Designing a minibinder against Lacticaseibacillus SecB

Our target was SecB, a protein-export chaperone from Lacticaseibacillus. The site was a largely hydrophobic helical surface, flanked by arginines and bordered by strands and loops.

Target sequence, possibly one domain of the protein: MKNEKKSAKPVISLQAYTIENLQYTLDKHVSESIPVGFHLKPSVAITDDLYHGKLVLDVSLKIGSESINTENNAESKAILITISAFFDVSDDLNDRDEIGRILTVNGTAILFPYVRSTISMVTGLDSAQTVLLPTIRTTDLFSEHSIEI

Starting binder, 75 residues: SNYDEYVELKLRLPLSENRELYAFYDKDEGYVLVILAVKEEGEYGIRYELYFPVIDVESEEEADRVVAEIERRLQ

Structure prediction before any mutation:
């Protein structure tokens, strides 16, 4: 059962991606401009012929006051990442709104490992003596909305 | 070329007119990624806001159990 062969071509195919911007900073002007927790804002663009799509992910992570060694949220480290990704769109799709949904949702799922890896790599640069522990928690992912589980 | 063979959509569950929940199993990474997609209609078209928990799993069988539990709790 787990060896099921897909009989249909994929709805989108990742061709390339690039990190457009990466910041890891204590700068208060940056940290005050972003919400606490992990946030990911997708933006999509689709060519007029519907064969190609672009997904831009704007990612932010800011550790809140839950840090065990800091009492000041203004000193929390912030991570900002912008990733651009380019997809081929299946010629079976002809509804621009559906393509936009698929690029946003499926495209983000495809890129998510790279987001995790980048955050892990960047936060791993800090010393083990930093008591500000950069964690991505399920609850932090829902800072604006909750999924009832 | 890359396509979505590494990431399998296990669940697409409508929650309301503008909210859908998706569960993807990422075989190479060994997790279930749950995406809450909130559709917003604006002046310049339809956009989605996304919300994520990540649930590590050791196998597709565990992924299937996790997905079934999510669906059961939300049904």
């Amino acid at each position: 059962m787990k060896n099921e062969k897909k009989s249909a071509k994929p709805v989108i195919s990742l061709q390339a991606y690039t990190i457009e911007n990466l910041q890891y900073t204590l700068d208060k002007h940056v940290s005050e401009s972003i919400p606490v927790g992990f946030h990911l804002k997708p933006s999509v663009a689709i060519t007029d012929d519907l064969y190609h799509g672009k997904l831009v992910l704007d990612v932010s992570l800011k550790i809140g006051s839950e840090s065990i060694n800091t009492e000041n949220n203004a000193e929390s480290k912030a991570i900002l990442i912008t990733i651009s990704a380019f997809f081929d769109v299946s010629d079976d799709l002809n509804d621009r709104d559906e393509i936009g949904r698929i690029l946003t949702v499926n495209g983000t799922a495809i890129l998510f490992p790279y987001v995790r890896s980048t955050i892990s790599m960047v936060t791993g640069l800090d010393s083990a003596q930093t008591v500000l522990l950069p964690t991505i928690r399920t609850t932090d992912l829902f800072s604006e909305h909750s999924i009832e589980i | 070329s890359n396509y979505d063979e590494y990431v399998e959509l296990k669940l697409r569950l409508p929650l309301s007119e503008n909210r859908e929940l998706y569960a993807f199993y990422d075989k190479d990474e060994g997790y279930v990624l749950v995406i809450l997609a909130v559709k917003e209609e604006g002046e310049y078209g339809i956009r989605y806001e996304l919300y994520f928990p990540v649930i590590d799993v050791e196998s597709e069988e565990e992924a299937d159990r996790v997905v079934a539990e999510i669906e059961r709790r939300l049904q």

The binder laid its strands across the target's helical stretch from Asp97 to Arg116. Each variant was made from the best design so far, which I will call the template, and compared with it. The structures were all modeled, so every effect on binding is a prediction rather than a measurement.

1. We begin with p.Tyr22Met, in the binder's second strand, where tyrosine hydrogen-bonded to the target's Arg101 and rested against its Val105. Computed binding went down sharply, and the template stayed. The variant could not be placed reliably on the target. Methionine has neither the ring nor the hydroxyl, which suggests that one or both mattered.

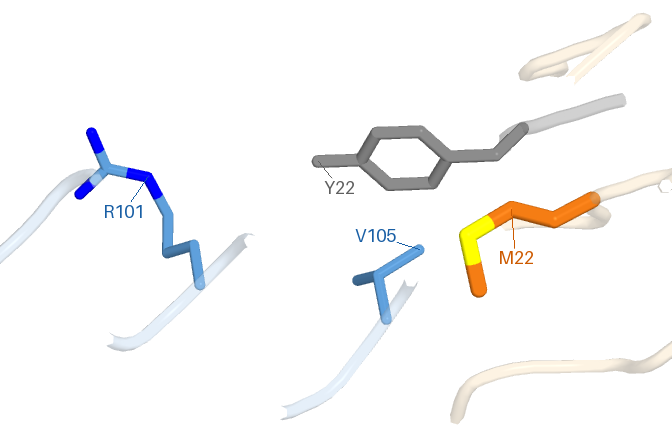
The p.Tyr22Met replacement, with the old side chain gray, the new one orange, and target Arg101 and Val105 blue. Throughout, dashed lines are the polar contacts of just the one model drawn; the text counts only contacts that most of the models share.

2. Next came p.Tyr3Ser with p.Ile46Tyr. Binder Tyr3, in a loop, grazed target Ser13 and Leu14, while Ile46, in the binder's fourth strand, leaned on target Asp97. The variant scored level with the template and was set aside. The serine brushed target Pro10 and Val11, the new tyrosine found no lasting partner, and binder Val7 lost its packing against target Ile110. These peripheral contacts apparently contributed little.

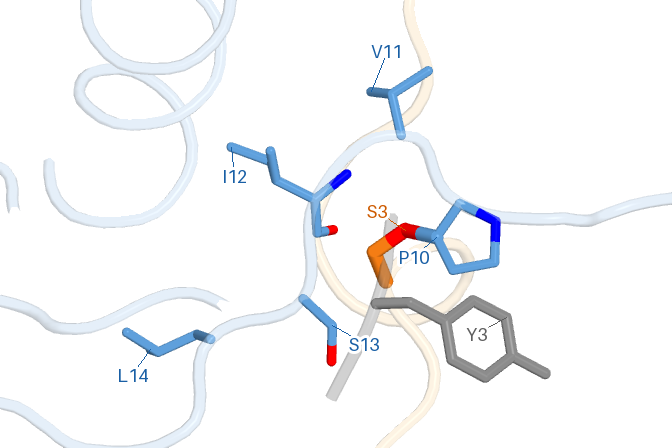
The p.Tyr3Ser replacement beside target Pro10, Val11, Ile12, Ser13 and Leu14.

3. This variant combined p.Glu20Pro, p.Tyr22Leu, p.Asp26Ser and p.Val34Ala. In the binder's second strand, Glu20 skimmed target Arg101, Tyr22 held target Arg101 and Val105, and Asp26 skimmed target Pro113; Val34, in its third strand, had no steady partner. The combination was predicted to be severely damaging, gave no dependable complex and was dropped. Losing the tyrosine's hydrogen bond or putting proline into a strand could each have hurt, but their effects cannot be separated.

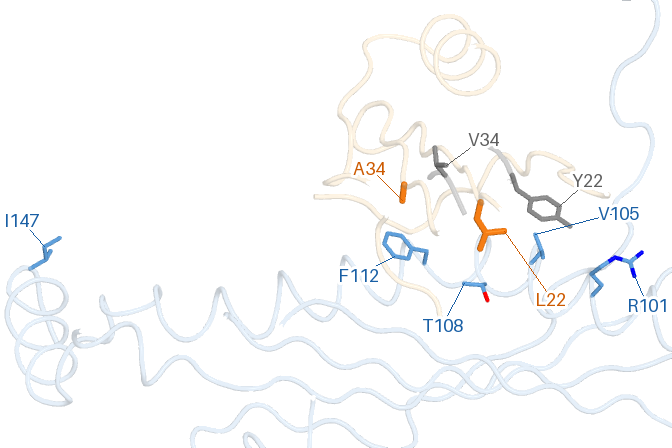
The p.Tyr22Leu and p.Val34Ala replacements, with target Arg101, Val105, Thr108, Phe112 and Ile147.

4. With p.Val7Ala, a first-strand side chain that rested on target Ile110 was shortened. The replacement was predicted to be tolerated, without a gain, so valine stayed. Alanine only brushed target Ala109, suggesting that the valine's contact was dispensable in this template.

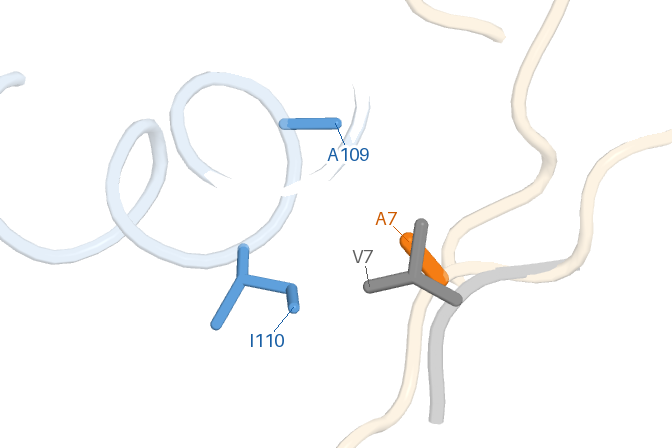
The p.Val7Ala replacement near target Ala109 and Ile110.

5. Now consider p.Tyr3Leu, p.Tyr31Ile, p.Leu33Trp and p.Ile35Val. Binder Tyr3 grazed target Ser13 and Leu14. Along the binder's third strand, Tyr31 met target Arg116, Leu33 met target Ala109 and Phe112, and Ile35 met target Val105 and Ala109. The variant scored far below the template and was discarded. No trustworthy binding arrangement emerged. Tryptophan may have been too bulky against the helix, although any of the replacements could have contributed.

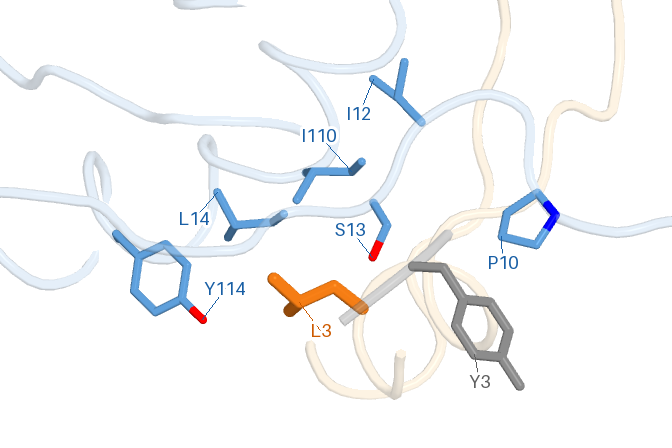
The p.Tyr3Leu replacement, with the variant laid onto the earlier pose, near target residues including Ser13, Leu14 and Ile110.

6. Two aromatic residues became small and polar in p.Phe24Asn and p.Tyr48Ser. The phenylalanine, in the second strand, covered target Val105, Asn106 and Ala109; the tyrosine, in the fourth, lay against target Arg101 and Thr104. The pair was predicted to impair binding greatly and was not kept. The binder's placement became uncertain, plausibly because so much packing surface had gone.

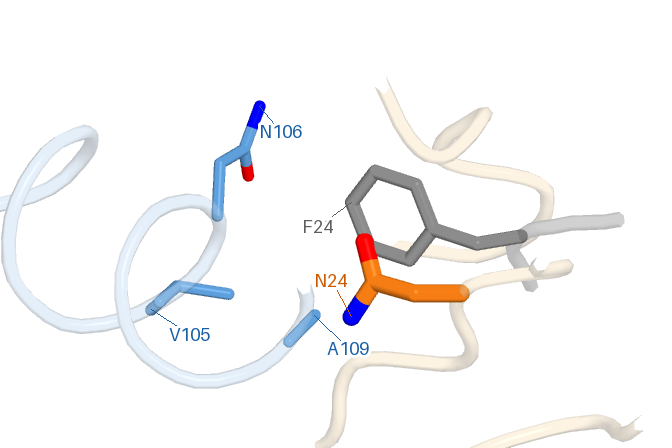
The p.Phe24Asn replacement facing target Val105, Asn106 and Ala109.

7. In the binder's helix, p.Leu74Phe replaced a leucine with no consistent target contact. Computed binding was essentially unchanged, and leucine remained. The phenylalanine did reach target Ile147, so an added hydrophobic contact was no guarantee of a benefit.

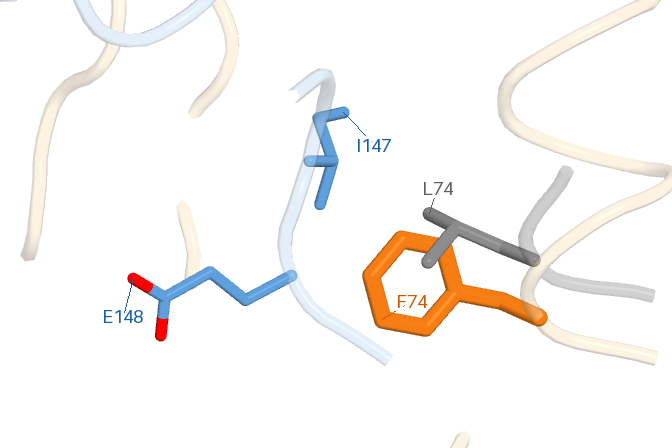
The p.Leu74Phe replacement with target Ile147 and Glu148.

8. Two conservative replacements followed, p.Asp4Glu and p.Asp26Asn. Binder Asp4, in a loop, had no steady partner, and binder Asp26 lightly touched target Pro113. The variant scored above the template and took its place. Neither new side chain gained a contact. Elsewhere, binder Tyr6 hydrogen-bonded to the backbone of target Ile110 and binder Tyr31 reached target Phe112, while binder Val7 and Ile35 released target Ile110 and Ala109, respectively. The benefit may have been indirect, and neither replacement can claim it alone.

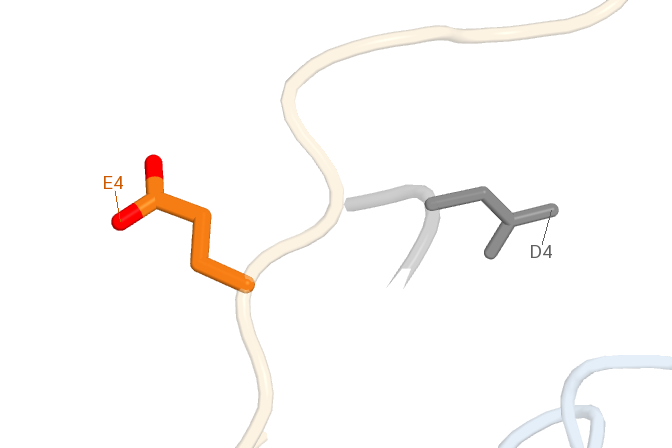
The p.Asp4Glu replacement, with the old binder laid onto the new pose and no target residue close enough to draw.

9. In the fourth strand, p.Phe52Val removed a ring that sat among target Phe38, Leu40, Thr108 and Phe112. Computed binding went up substantially, and this became the template. Valine still met target Phe38 and Phe112, while binder Ile35, Val54 and Ile55 gained packing against target Thr108, Thr135 and Ile136, respectively. My reading is that a smaller, beta-branched residue, well suited to a strand, let the neighboring sheet settle closer.

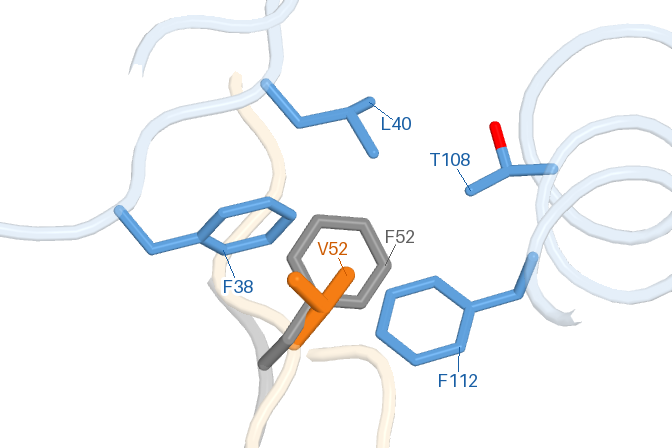
The p.Phe52Val replacement among target Phe38, Leu40, Thr108 and Phe112.

10. The replacement p.Glu41Val took a charge from a third-strand position with no stable target contact. Its predicted effect was neutral, and glutamate was retained. Valine also stayed clear of the target, which probably explains the indifference.

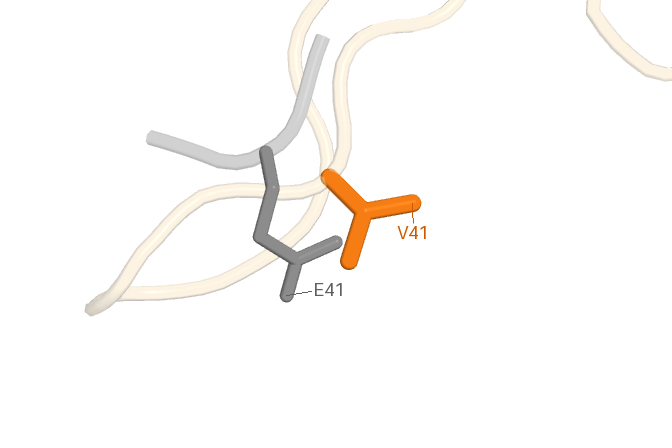
The p.Glu41Val replacement, with no target residue near enough to draw.

11. We return to the binder tyrosine lying against target Arg101 and Thr104, this time with p.Tyr48Gln alone. The replacement was predicted to be damaging and was not adopted. Glutamine merely grazed target Pro42 and Thr104, and binder Tyr31 lost its packing on target Arg116. Contacts gained elsewhere, such as binder Ile35 with target Ala109, did not compensate. A broad ring probably supports the long side chain of target Arg101 better than a flexible amide does.

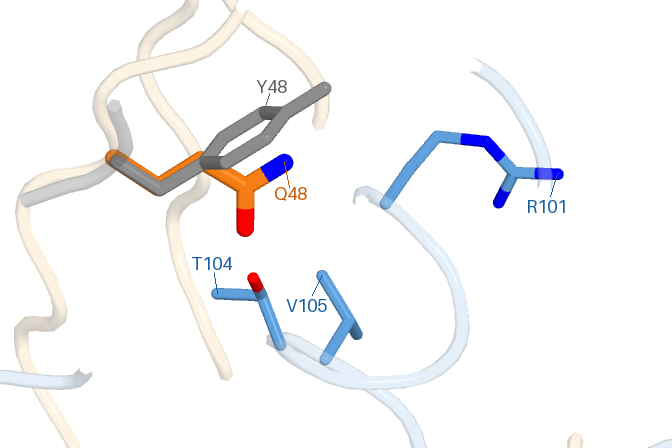
The p.Tyr48Gln replacement beside target Arg101, Thr104 and Val105.

12. Two tyrosines entered with p.Glu4Tyr and p.Leu50Tyr. By now, binder Glu4 hydrogen-bonded to the backbone of target Leu14 and touched target Ile110; binder Leu50, in the fourth strand, nestled against target Pro42, Thr104 and Thr108. Computed binding went down steeply, leaving the template in place. The binder shifted: its Tyr4 met target Pro10 and Val11 and hydrogen-bonded to target Asn106, while its Tyr50 met target Leu40 and Pro42 and hydrogen-bonded to target Thr108. Binder Tyr6 and Tyr31 lost packing on target Pro113 and Arg116, respectively. One or both rings may have pushed the binder out of a better fit.

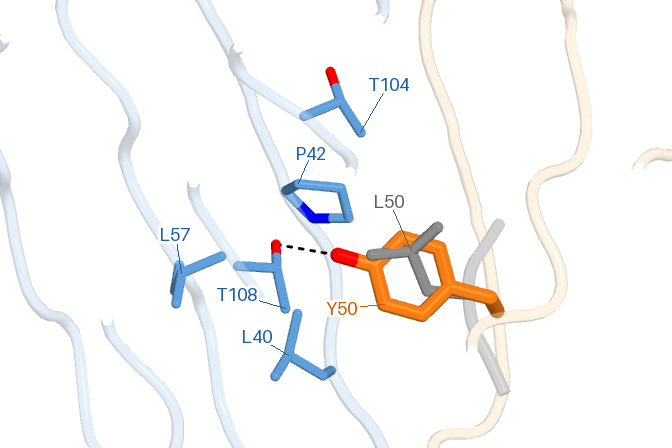
The p.Leu50Tyr replacement with target Leu40, Pro42, Leu57, Thr104 and Thr108.

13. Back in the binder's helix, p.Leu74Ile changed a leucine that now rested on target Phe142. The variant scored about the same as the template, which was kept. Isoleucine preserved that contact, and binder Pro53 picked up target His145. Either aliphatic shape seemed to serve.

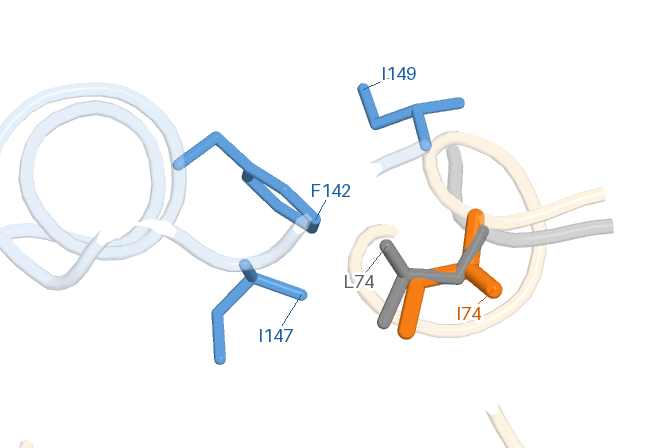
The p.Leu74Ile replacement near target Phe142, Ile147 and Ile149.

14. The same helix received p.Glu69Leu and p.Leu74Lys, where the glutamate had touched target Thr138 and the leucine target Phe142. Together they were predicted to impair binding severely and were rejected. The new leucine reached target Phe142, the lysine only skimmed target Ile149, and binder Val54 lost target Thr135, despite new contacts elsewhere. A charged lysine probably suited this hydrophobic patch poorly, though removing the glutamate may also have mattered.

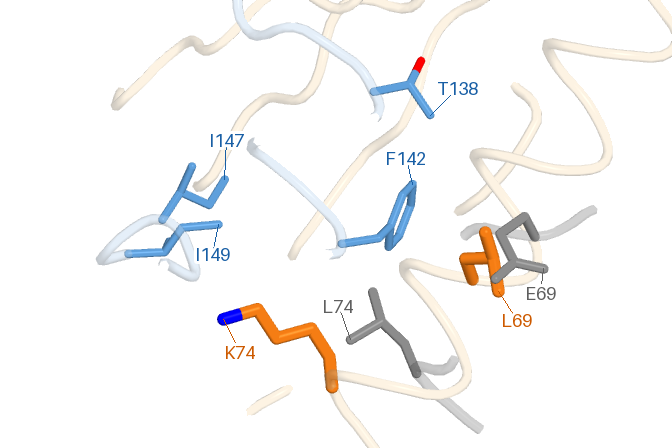
The p.Leu74Lys and p.Glu69Leu replacements, with target Thr138, Phe142, Ile147 and Ile149.

15. Another variant joined p.Tyr3Pro, p.Gly42Asp, p.Pro53Ala and p.Arg73Ala. The binder's loop residues Tyr3 and Gly42 had no steady partners, its fourth-strand Pro53 touched target Ile136, and its helical Arg73 lay on target Phe142. The set was predicted to be advantageous and became the template. The binder moved, its Pro3 settling on target Leu14 and Ile110, while its Ala53 made only glancing contacts and its Asp42 and Ala73 no lasting ones. Binder Glu4, Arg12 and Glu29 gained packing on target Pro10, Arg101 and Pro113, respectively, and binder Tyr6 let go of target Ile110 and Pro113. Proline may have steadied the loop against a hydrophobic patch, but it was never tested alone.

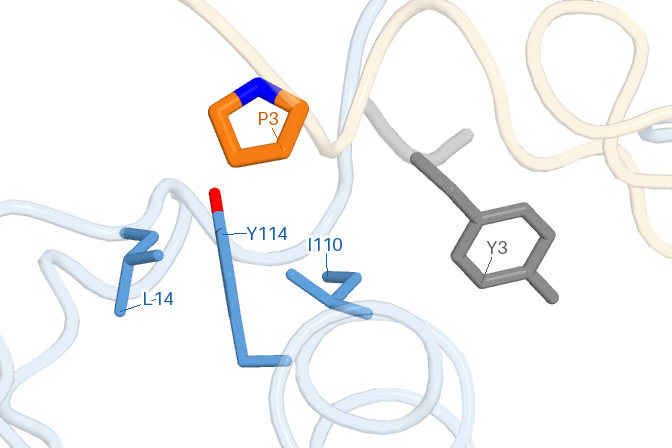
The p.Tyr3Pro replacement, with the old binder laid onto the new pose, near target Leu14, Ile110 and Tyr114.

16. On its own, p.Tyr22Leu replaced the binder tyrosine that still hydrogen-bonded to target Arg101 and touched target Val105. The variant scored below the template and was not carried forward. Leucine kept the hydrophobic contact but lost the hydrogen bond, and binder Val7 released target Ile110. A new salt bridge from binder Glu20 to target Arg101 did not make up the difference. As with methionine, an aliphatic side chain seemed unable to do all that tyrosine did.

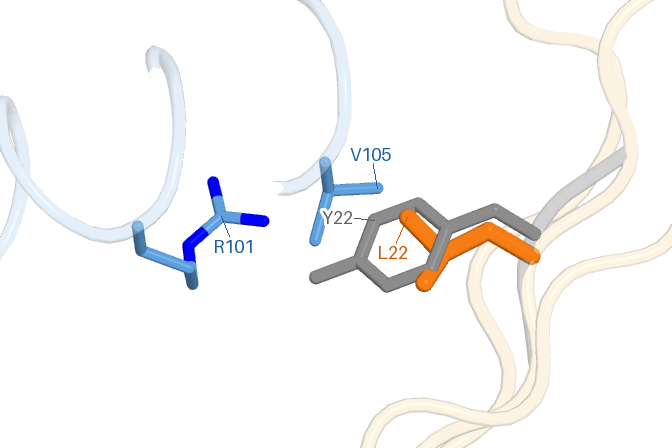
The p.Tyr22Leu replacement beside target Arg101 and Val105.

The best design was therefore variant 15, which scored far above the start and had a confidently modeled interface. It carried p.Tyr3Pro, p.Asp4Glu, p.Asp26Asn, p.Gly42Asp, p.Phe52Val, p.Pro53Ala and p.Arg73Ala.

Final sequence: SNPEEYVELKLRLPLSENRELYAFYNKDEGYVLVILAVKEEDEYGIRYELYVAVIDVESEEEADRVVAEIERALQ

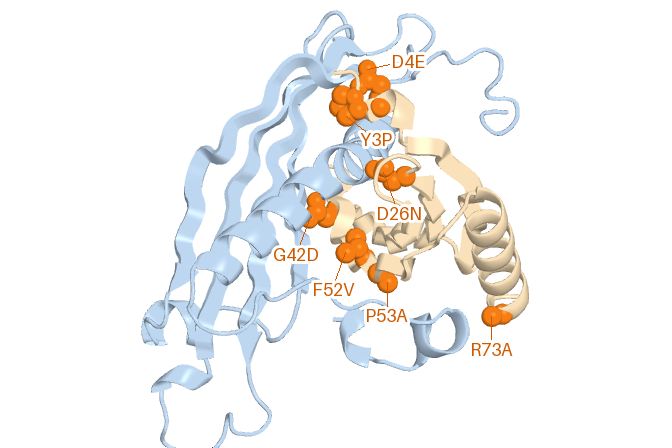
The whole final complex, with the target pale blue, the binder pale orange, and side chains that differ from the start as orange spheres.

So what did this target want? The predictions favored tyrosines at binder positions 22 and 48, one hydrogen-bonding to target Arg101 and the other packing against it. They also favored compact valine over phenylalanine at position 52, beside target Phe38 and Leu40, the clearest gain from a single replacement. Binder Phe24, Tyr31, Leu33, Ile35 and Leu50 formed a largely hydrophobic face over the target's helical surface, although they were tested only in combinations.

At the edges, the favored model placed binder Pro3 and Glu4 against target Leu14 and Ile110, and an aliphatic residue at binder position 74 on target Phe142. Binder Val54 shared a backbone hydrogen bond with target Ile136, and binder Asp56 formed a salt bridge with target Arg116; neither was varied. The predictions argued against giving up either tyrosine around target Arg101 and, less certainly, against large rings at binder positions 33 and 50, a polar residue at 24, proline at 20 or a charge at 74. Overall, they favored a closely fitting sheet over simply adding bulk.